The starting design was an antibody Fv modeled against a four helix bundle protein from Verrucomicrobiota. All structures and binding effects described here were inferred by computation, not observed.

Target sequence: MSARASAVKLTKSTKVILQSWDQVKTCWRDSRQREFEKDFIETLPDDISAAIRVIEEIDKIITRARRDCEN

Starting design: VH: QVQLKESGPGLVAPSQSLSITCTVSGFSLTSSDLHWVRQPPGKGLEWLGVIWFFDFESYNSALMSRVSISKDNSKSQVFLKMKSLQTDDTAMYYCARTDTANGGLRRSFDYWGQGTSVTVSS VL: QAVVTQESALTTSPGETVTLTCRSSTGAVTTRHYANWVQEKPDHLFTGLIGGTSNRVPGVPARFSGSLIGDKAALTITGAQTEDEAIYFCALRDGGIWVFGGGTKLTVL

Computed backbone of the complex, before any changes:
């Protein structure tokens, strides 16, 4: 699985989670909901961005190592 | 060299839609995030949204019902669309890049376009 | 949403050290706010200086440095120069959005 294929899956999953969160917010409206949103939901795109970048760096290392082993 | 350039309609009537194009060069849209920011006359900057390098969009929650961002990686273009414009949407509109180096930790608004003026007149 | 507050204006002289600050209404500024400093010169010329609290954009002079001081983000110009006369905006990542401060007009006499 390529780094781009992994990024697409993460992006799709993130959108589903955020849509589900919007539905939950209509019935969960206390200080714990606001804390959960602040701590986890609001930072999710930032965390996904960082994860994809780390995966891309690892993929580059593995690709170079495989090329070196084949030569 | 990195360059960003906005192109927009200049004058828009109230209740109409706005479309602005940001054309970039010197980097790939698959490697950087692209933001839209506006500055009303005599006021500060307001962030409108971002299209992430992985084709995800995030918007300013105050505006998200009216704002849409998309891109065409092969044309090196990012698009801003806003609907239901009013006179208080009059502003300079900028596109800006964030650098995602160091696993996205730096996040610097390093390069900005020159901006395009949009006037919404009744 | 957060309100990001900056000094409206500061005056300094060439060779002096000046510090601009950036405060959030929601609490202390941390590294998770990815504090940014952006310079505006005439006509609408915006240039990034600092991102991620303290990371200088390549090509930005070393006299510009970013830090956290107490509960605020700070931009320090060590040995200000006349060309540093500009408006300086900070931006913080908070609540899933970027919030810009009102800008500090720096005058260098």
């Amino acid at each position: 699985m390529s780094a781009r294929a992994s990024a697409v899956k993460l992006t799709k999953s993130t959108k589903v989670i955020l849509q589900s969160w919007d539905q939950v917010k209509t019935c969960w409206r206390d200080s714990r909901q606001r804390e959960f949103e602040k701590d986890f939901i609001e930072t999710l795109p930032d965390d996904i961005s960082a994860a994809i970048r780390v995966i891309e760096e690892i993929d580059k290392i593995i690709t170079r190592a495989r090329r070196d082993c084949e030569n | 060299q990195v360059q960003l350039k906005e192109s927009g309609p200049g004058l828009v009537a109230p209740s109409q839609s706005l479309s602005i194009t940001c054309t970039v060069s010197g980097f790939s849209l698959t490697s950087s995030d692209l933001h839209w920011v506006r500055q009303p006359p005599g006021k500060g900057l307001e962030w409108l949204g971002v299209i992430w390098f992985f084709d995800f969009e995030s918007y300013n929650s105050a505006l998200m019902s009216r704002v849409s961002i998309s891109k065409d990686n092969s044309k090196s273009q990012v698009f801003l669309k806003m609907k239901s414009l009013q006179t208080d949407d009059t502003a300079m509109y900028y596109c800006a890049r964030t650098d995602t180096a160091n696993g996205g930790l730096r996040r610097s608004f390093d390069y900005w376009g020159q901006g395009t003026s949009v006037t919404v007149s009744s | 949403q957060a309100v990001v507050t900056q000094e409206s204006a500061l005056t300094t002289s060439p060779g002096e050290t000046v510090t601009l600050t950036c405060r959030s209404s929601t609490g202390a500024v941390t590294t998770r706010h990815y504090a940014n400093w952006v310079q505006e010169k005439p006509d609408h010329l915006f240039t990034g200086l600092i991102g991620g609290t303290s990371n200088r954009v390549p090509g930005v002079p070393a006299r510009f440095s970013g830090s956290l001081i107490g509960d605020k983000a700070a931009l320090t110009i060590t040995g200000a120069q006349t060309e540093d006369e500009a408006i300086y905006f900070c931006a913080l990542r908070d609540g899933g959005i970027w919030v810009f401060g009102g800008g500090t007009k720096l005058t260098v006499l």

Numbering runs sequentially along each chain, not by an antibody scheme. Binder residues are marked VH or VL, and unmarked residues belong to the target.

The Fv sat on a helical surface. In CDR-H2, VH Trp52, Phe53, Phe54 and Phe56 covered a patch running from Thr11, Lys15 and Leu18 to Pro45, Ser49 and Ile52. VH Arg107 and VL Arg93 formed salt bridges with Asp46, and VL Arg32 with Asp47. VH Ser31 and VH Thr100 hydrogen-bonded to Arg53.

Round 1 combined VH F53M, F56W and E57L with VL G95F. VH Phe53 had rested on Ser49, Ile52 and Arg53, and VH Phe56 on Lys15, Leu18 and Pro45. VH Glu57 had no lasting contact, and VL Gly95 grazed Glu42. Predicted association was strongly disfavored relative to the starting design. No reliable pose emerged, so the cause could not be located.

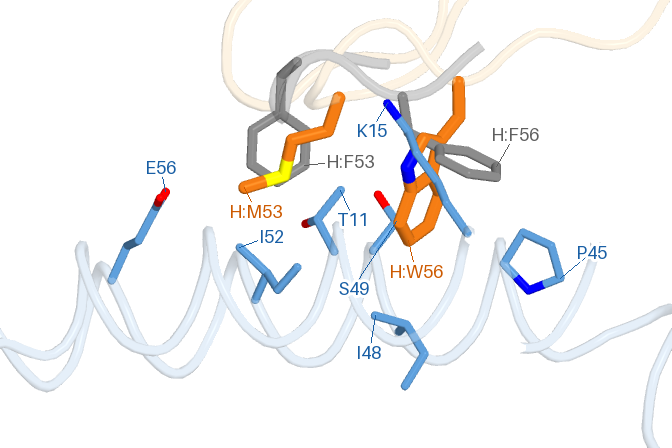
VH F56W and F53M with target Lys15, Pro45, Ser49 and Ile52, with old side chains gray, new ones orange and target residues blue. Throughout, dashed lines are the polar contacts of just the one model drawn; the text goes by what most predictions agree on, which may be fewer bonds.

Round 2 made VH F53D alone, replacing the ring that lay on Ser49, Ile52 and Arg53. The mutation was predicted to make the Fv bind far worse. Its placement was uncertain, but a short, charged side chain is probably a poor cover for nonpolar Ile52, even with Arg53 nearby.

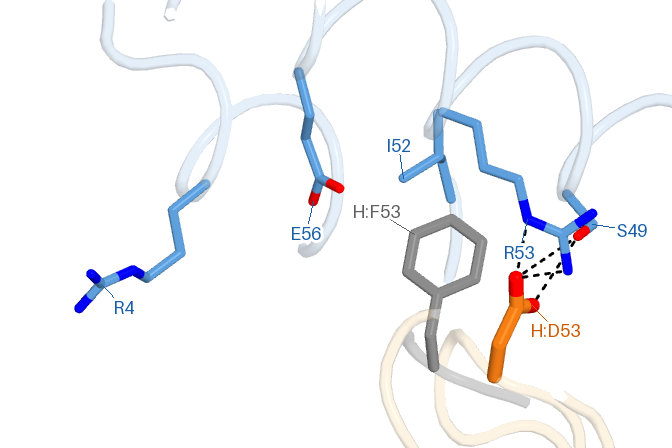
VH F53D with target Ser49, Ile52, Arg53 and Glu56.

Round 3 modeled VH L34V, at a CDR-H1 residue with no stable target contact. It appeared to leave predicted binding essentially unaffected. The valine also stayed clear of the target, which probably explains the indifference, and the starting design remained the current lead.

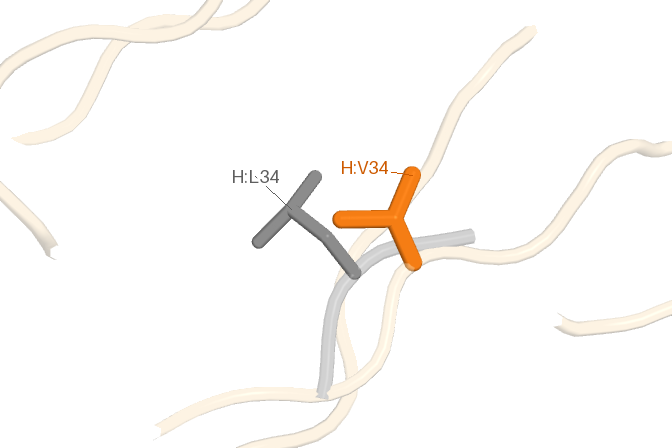
VH L34V, with no target residue close enough to be drawn.

Round 4 joined VH F53I, at the Ile52 contact, to VH T100W, G103I and G104W in CDR-H3. VH Thr100 had hydrogen-bonded to Arg53, both glycines had brushed that arginine, and VH Gly103 had also brushed Ala50. The computed verdict was unfavorable. The pose was unresolved, although so much added bulk may have crowded Arg53.

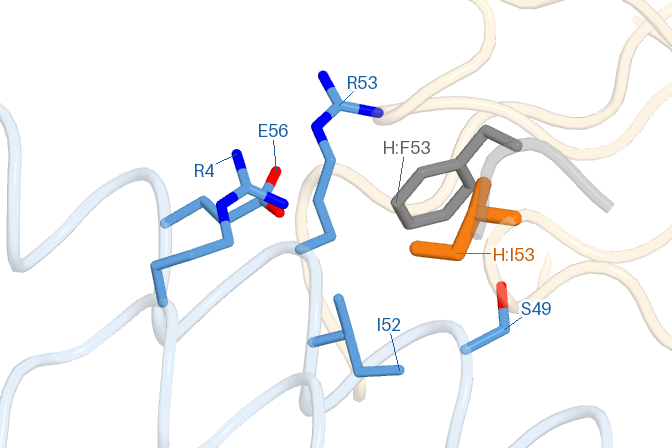
VH F53I with target Ser49, Ile52 and Arg53.

Round 5 brought VH F53V, F54Y and S58L together with VL R93Y. Beside VH Phe53, VH Phe54 had covered Thr11, Ile48, Ser49 and Ile52. VH Ser58 had skimmed Pro45, and VL Arg93 had paired with Asp46. Modeled association was heavily disfavored against the current lead. No dependable pose was found. Removing a salt bridge while reshaping the nonpolar contact offered more than one possible cause.

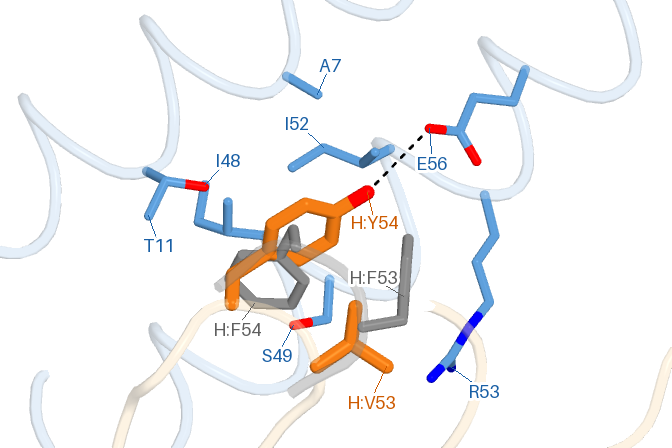
VH F54Y and F53V with target Thr11, Ile48, Ser49 and Ile52.

Round 6 paired VH F53H and F54Y, at the rings sharing Ser49 and Ile52, with VL G96F, at a glycine just reaching Glu42. The set was predicted to make binding much worse. The complex was poorly defined, leaving open whether the more polar rings or the bulk in CDR-L3 mattered.

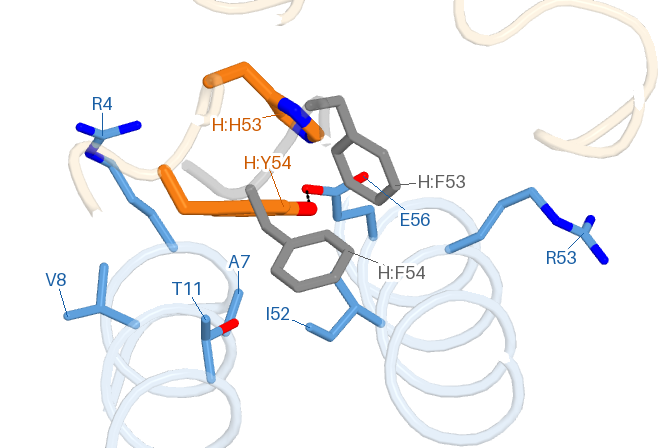
VH F54Y and F53H with target Thr11, Ile52 and Arg53.

Round 7 modeled VH S32A, F56E, T100E and G103F. VH Phe56 had lain on Lys15, Leu18 and Pro45, while the other residues met Arg53, firmly only through the VH Thr100 hydrogen bond. The combination appeared to impair predicted binding. With no trustworthy pose, nothing showed that the glutamates could pair with Lys15 or Arg53.

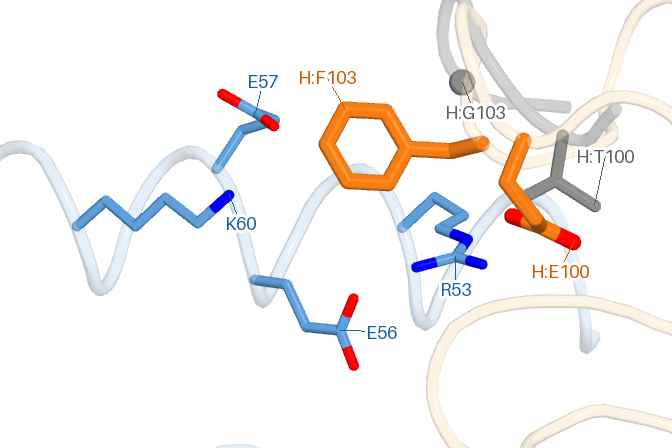
VH G103F and T100E, laid onto the earlier design's pose, with target Arg53, Glu56, Glu57 and Lys60.

Round 8 made VH D99Y, at a CDR-H3 position with no persistent target contact. The computed verdict was favorable, and this variant became the current lead. The tyrosine did not engage the target either. Elsewhere, VH Phe54 reached Pro45 and VH Asn102 hydrogen-bonded to the Ala50 backbone, while VL Arg32 lost its bridge to Asp47. The benefit was presumably indirect, through a change in loop shape or less negative charge facing an acidic site.

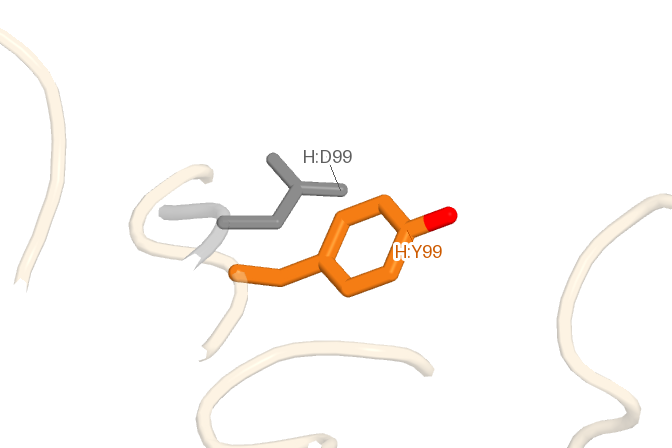
VH D99Y, with no target residue near enough to appear.

Round 9 combined VH T100S and R107P with VL R93L and D94R. VH Thr100 had bonded to Arg53, both arginines had bridged to Asp46, and VL Asp94 now paired with Lys38. Predicted association fell far below that of the current lead. The pose was indeterminate, but stripping Asp46 of these partners and reversing a charge beside Lys38 were plausible causes.

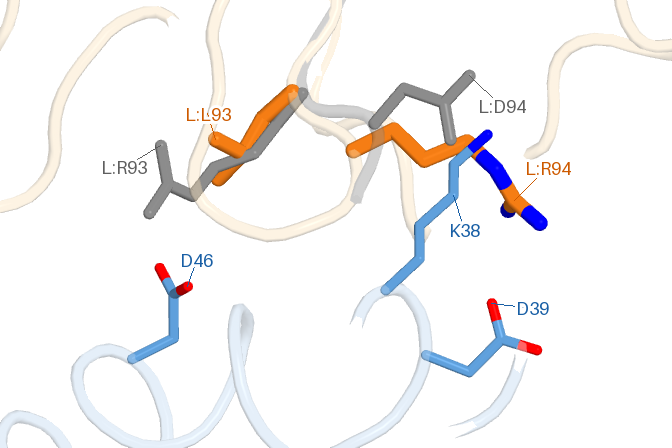
VL D94R and R93L, laid onto the earlier design's pose, with target Lys38, Asp39 and Asp46.

Round 10 introduced VH F54E and N102R with VL D94N and G95Y. VH Phe54 had spanned the patch from Thr11 to Ile52, and VH Asn102 had bonded to Ala50. VL Asp94 had paired with Lys38, and VL Gly95 had lightly met Lys38, Glu42 and Thr43. The mutations were predicted to make binding far worse. No clear pose resulted, though placing a charge against Ile48 and Ile52 may have contributed.

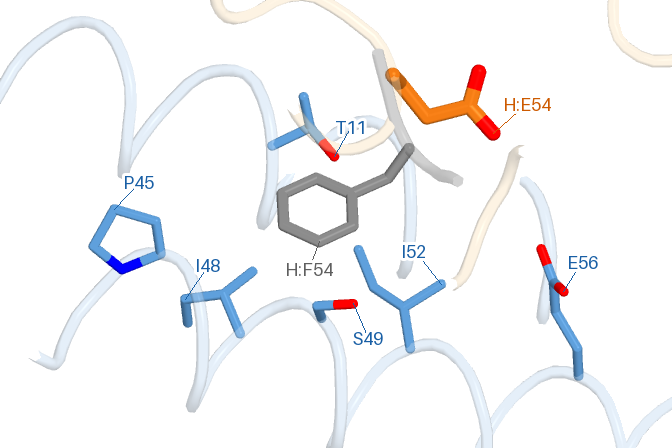
VH F54E with target Thr11, Pro45, Ile48 and Ile52.

Round 11 modeled VH W52F alone, where the indole had lain across Pro45, Asp46 and Ser49. It appeared to impair predicted binding. The phenylalanine retained only Pro45, suggesting that the larger ring system was needed to reach across this stretch of helix.

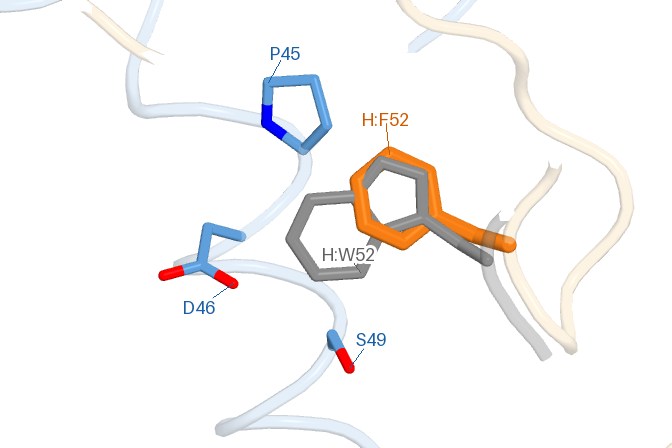
VH W52F with target Pro45, Asp46 and Ser49.

Round 12 tested VH F53Y and S58I with VL T26L and D94R. VH Phe53 had covered Ile52 and its neighbors, VH Ser58 had grazed Pro45, and VL Thr26 had grazed Lys38, the partner of VL Asp94. The computed verdict was strongly unfavorable. The arrangement was uncertain. As in round 9, repulsion between VL Arg94 and Lys38 was possible but was not tested alone.

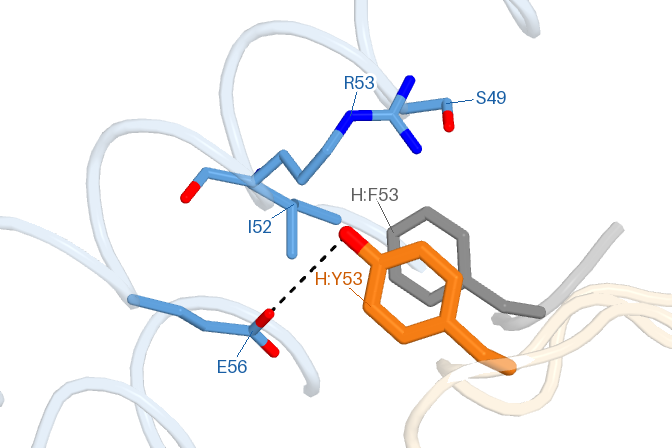
VH F53Y with target Ser49, Ile52, Arg53 and Glu56.

Round 13 combined VH F53Q, S58Y and A101Y with VL G96H. Apart from VH Phe53 on Ser49, Ile52 and Arg53, the old contacts were faint: VH Ser58 with Pro45, VH Ala101 with Arg53, and VL Gly96 with Glu42, Thr43 and Asp46. Modeled association was sharply disfavored relative to the current lead. No credible pose was available to separate the polar glutamine's effect from that of the added rings.

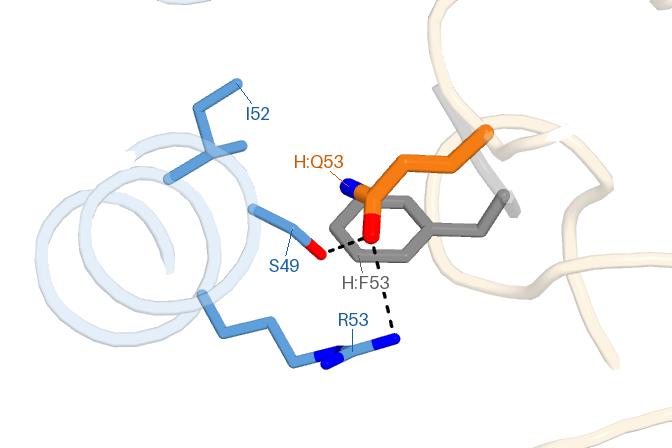
VH F53Q with target Ser49, Ile52 and Arg53.

Round 14 made VH F53L alone, again replacing the ring on Ser49, Ile52 and Arg53. It was predicted to make the Fv bind much worse, and no settled pose was obtained. With these neighboring residues, nonpolar character alone was evidently not enough.

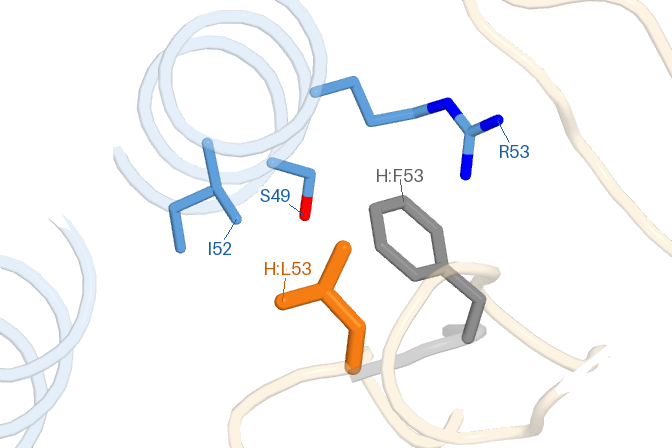
VH F53L with target Ser49, Ile52 and Arg53.

Round 15 modeled VH D55Q and F56I with VL G95R. VH Asp55 had brushed Lys15, VH Phe56 had rested on Lys15, Leu18 and Pro45, and VL Gly95 had skimmed Lys38, Glu42 and Thr43. The set appeared to enhance predicted binding and was carried forward as the current lead.

VH Gln55 remained marginal, while VH Ile56 fitted against Thr11, Thr14, Lys15 and Pro45. VL Arg95 formed salt bridges with Glu35 and Asp39, despite lying against the like-charged Lys38, and VH Arg106 gained a bridge to Asp46. Better charge pairing was a likely contributor, although no mutation was isolated.

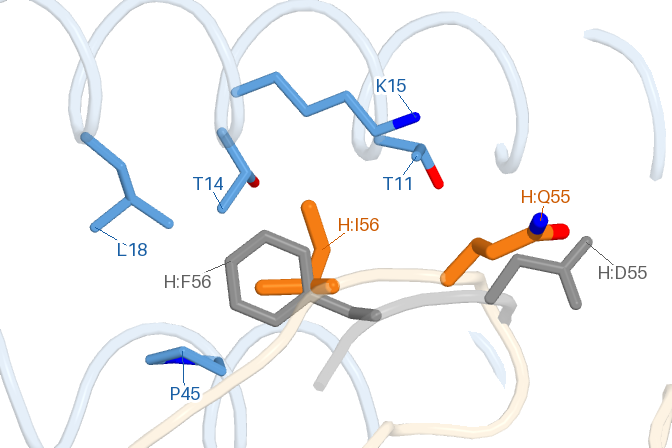
VH F56I and D55Q with target Thr11, Thr14, Lys15, Leu18 and Pro45.

Round 16 combined VH F54Y, N102K and R106T with VL R95T. VH Phe54 had covered the Ile48 and Ile52 patch, and VH Asn102 had bonded to Ala50. VH Arg106 had bridged to Asp46, and VL Arg95 to Glu35 and Asp39. The computed verdict was unfavorable.

VH Tyr54 kept most of the packing and added hydrogen bonds to Thr11 and the Pro45 backbone. However, VH Lys102 and Thr106 made no lasting contact, VL Thr95 merely leaned on Lys38 and Glu42, and VH Thr100 lost its bond to Arg53. The missing salt bridges probably outweighed the new hydrogen bonds.

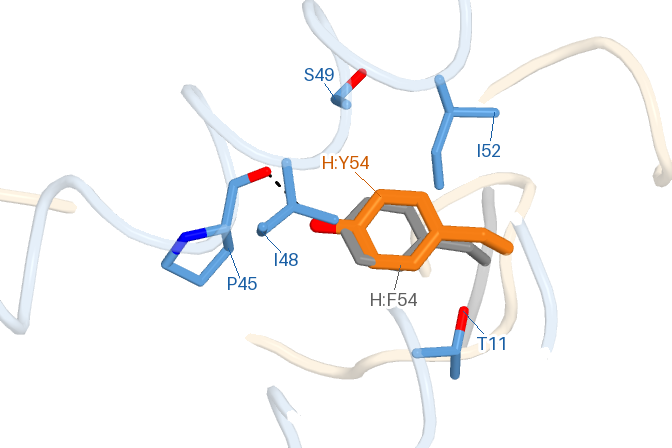
VH F54Y with target Thr11, Pro45, Ile48, Ser49 and Ile52.

Round 17 made VH F53L, F54T, Q55D and S58L, all in CDR-H2. The phenylalanines had shared Ser49 and Ile52, with VH Phe53 also on Arg53 and VH Phe54 on Thr11, Pro45 and Ile48. VH Gln55 had grazed Lys15, and VH Ser58 had grazed Pro45. Predicted association was favored over the current lead, which this variant replaced.

VH Leu53 held the same contacts as the old ring. VH Thr54 touched Thr11 and made a backbone hydrogen bond to Lys15, VH Leu58 reached Glu42, and the restored VH Asp55 stayed peripheral. VH Asp33 bonded to Ser49, though close to the like-charged Asp46, while the hydrogen bonds from VH Thr100 and Asn102 were lost. Since VH F53L alone had fared badly, the leucine apparently depended on its surroundings, perhaps on a smaller neighbor letting the loop settle differently.

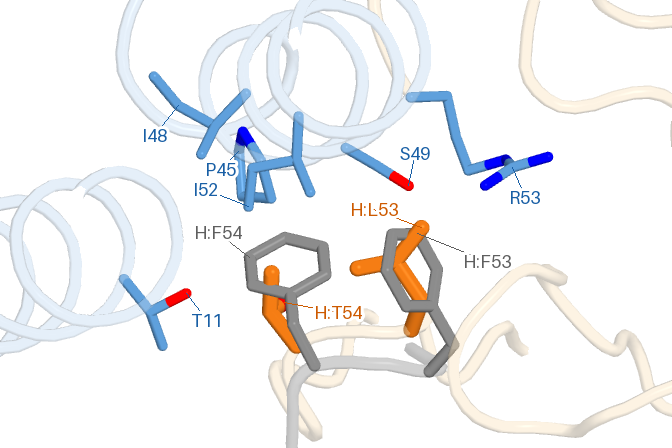
VH F54T and F53L with target Thr11, Pro45, Ser49, Ile52 and Arg53.

Round 18 tested VH L53I, T54K and L58T with VL R93K. VH Leu53 had lain on Ser49, Ile52 and Arg53, VH Thr54 had met Thr11 and Lys15, VH Leu58 had touched Glu42, and VL Arg93 had paired with Asp46. The mutations were predicted to make binding far worse. No reliable pose explained this, though a new lysine near Lys15 could have been repelled.

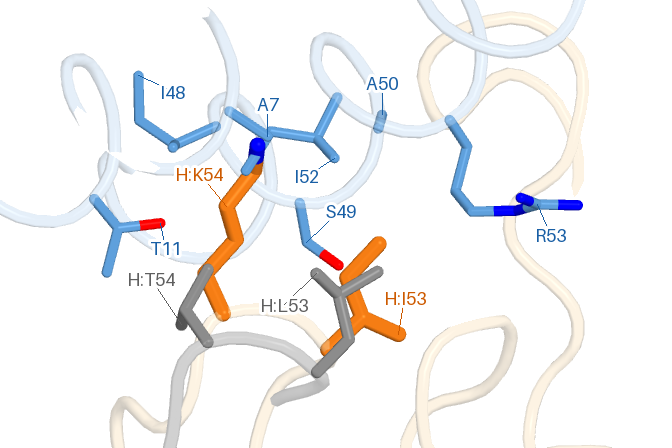
VH T54K and L53I, laid onto the earlier design's pose, with target Thr11, Ile48, Ser49 and Ile52.

The best design was therefore that of round 17, carrying VH F53L, F54T, F56I, S58L and D99Y with VL G95R. Its interface was confidently modeled, and its predicted binding was far better than that of the start.

Final design: VH: QVQLKESGPGLVAPSQSLSITCTVSGFSLTSSDLHWVRQPPGKGLEWLGVIWLTDIELYNSALMSRVSISKDNSKSQVFLKMKSLQTDDTAMYYCARTYTANGGLRRSFDYWGQGTSVTVSS VL: QAVVTQESALTTSPGETVTLTCRSSTGAVTTRHYANWVQEKPDHLFTGLIGGTSNRVPGVPARFSGSLIGDKAALTITGAQTEDEAIYFCALRDRGIWVFGGGTKLTVL

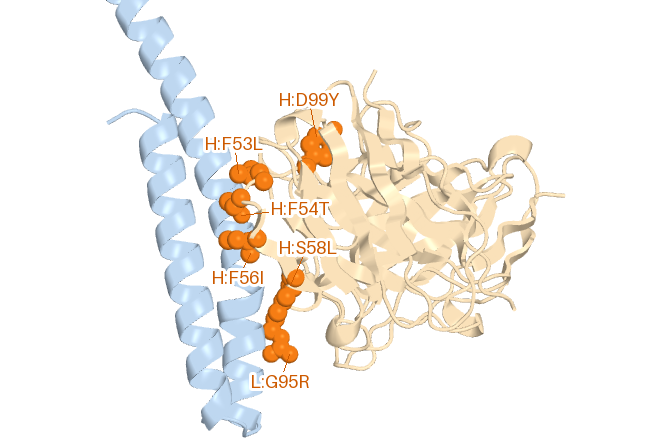
The whole final complex, with the target pale blue, the binder pale orange and side chains that differ from the start as orange spheres.

For this target, the predictions favored positive charge over the acidic residues and well-fitted nonpolar side chains beside them. VH Arg106 and Arg107 served Asp46 and Asp47, VL Arg93 served Asp46, and VL Arg95 reached Glu35 and Asp39. Tryptophan was preferred at VH 52, across Pro45, Asp46 and Ser49. The Ser49, Ile52 and Arg53 surface took phenylalanine at VH 53, or leucine in the later design with VH Thr54 and Leu58. Isoleucine at VH 56 suited Thr14, Lys15, Leu18 and Pro45, and tyrosine at VH 99 helped without touching the target.

The predictions argued against shrinking VH Trp52, placing aspartate at VH 53, or introducing leucine there in isolation. Less certainly, because the mutations came in groups, they also disfavored replacing the interface arginines, putting charge at VH 54, reversing VL Asp94, and adding bulk to CDR-H3 beside Arg53.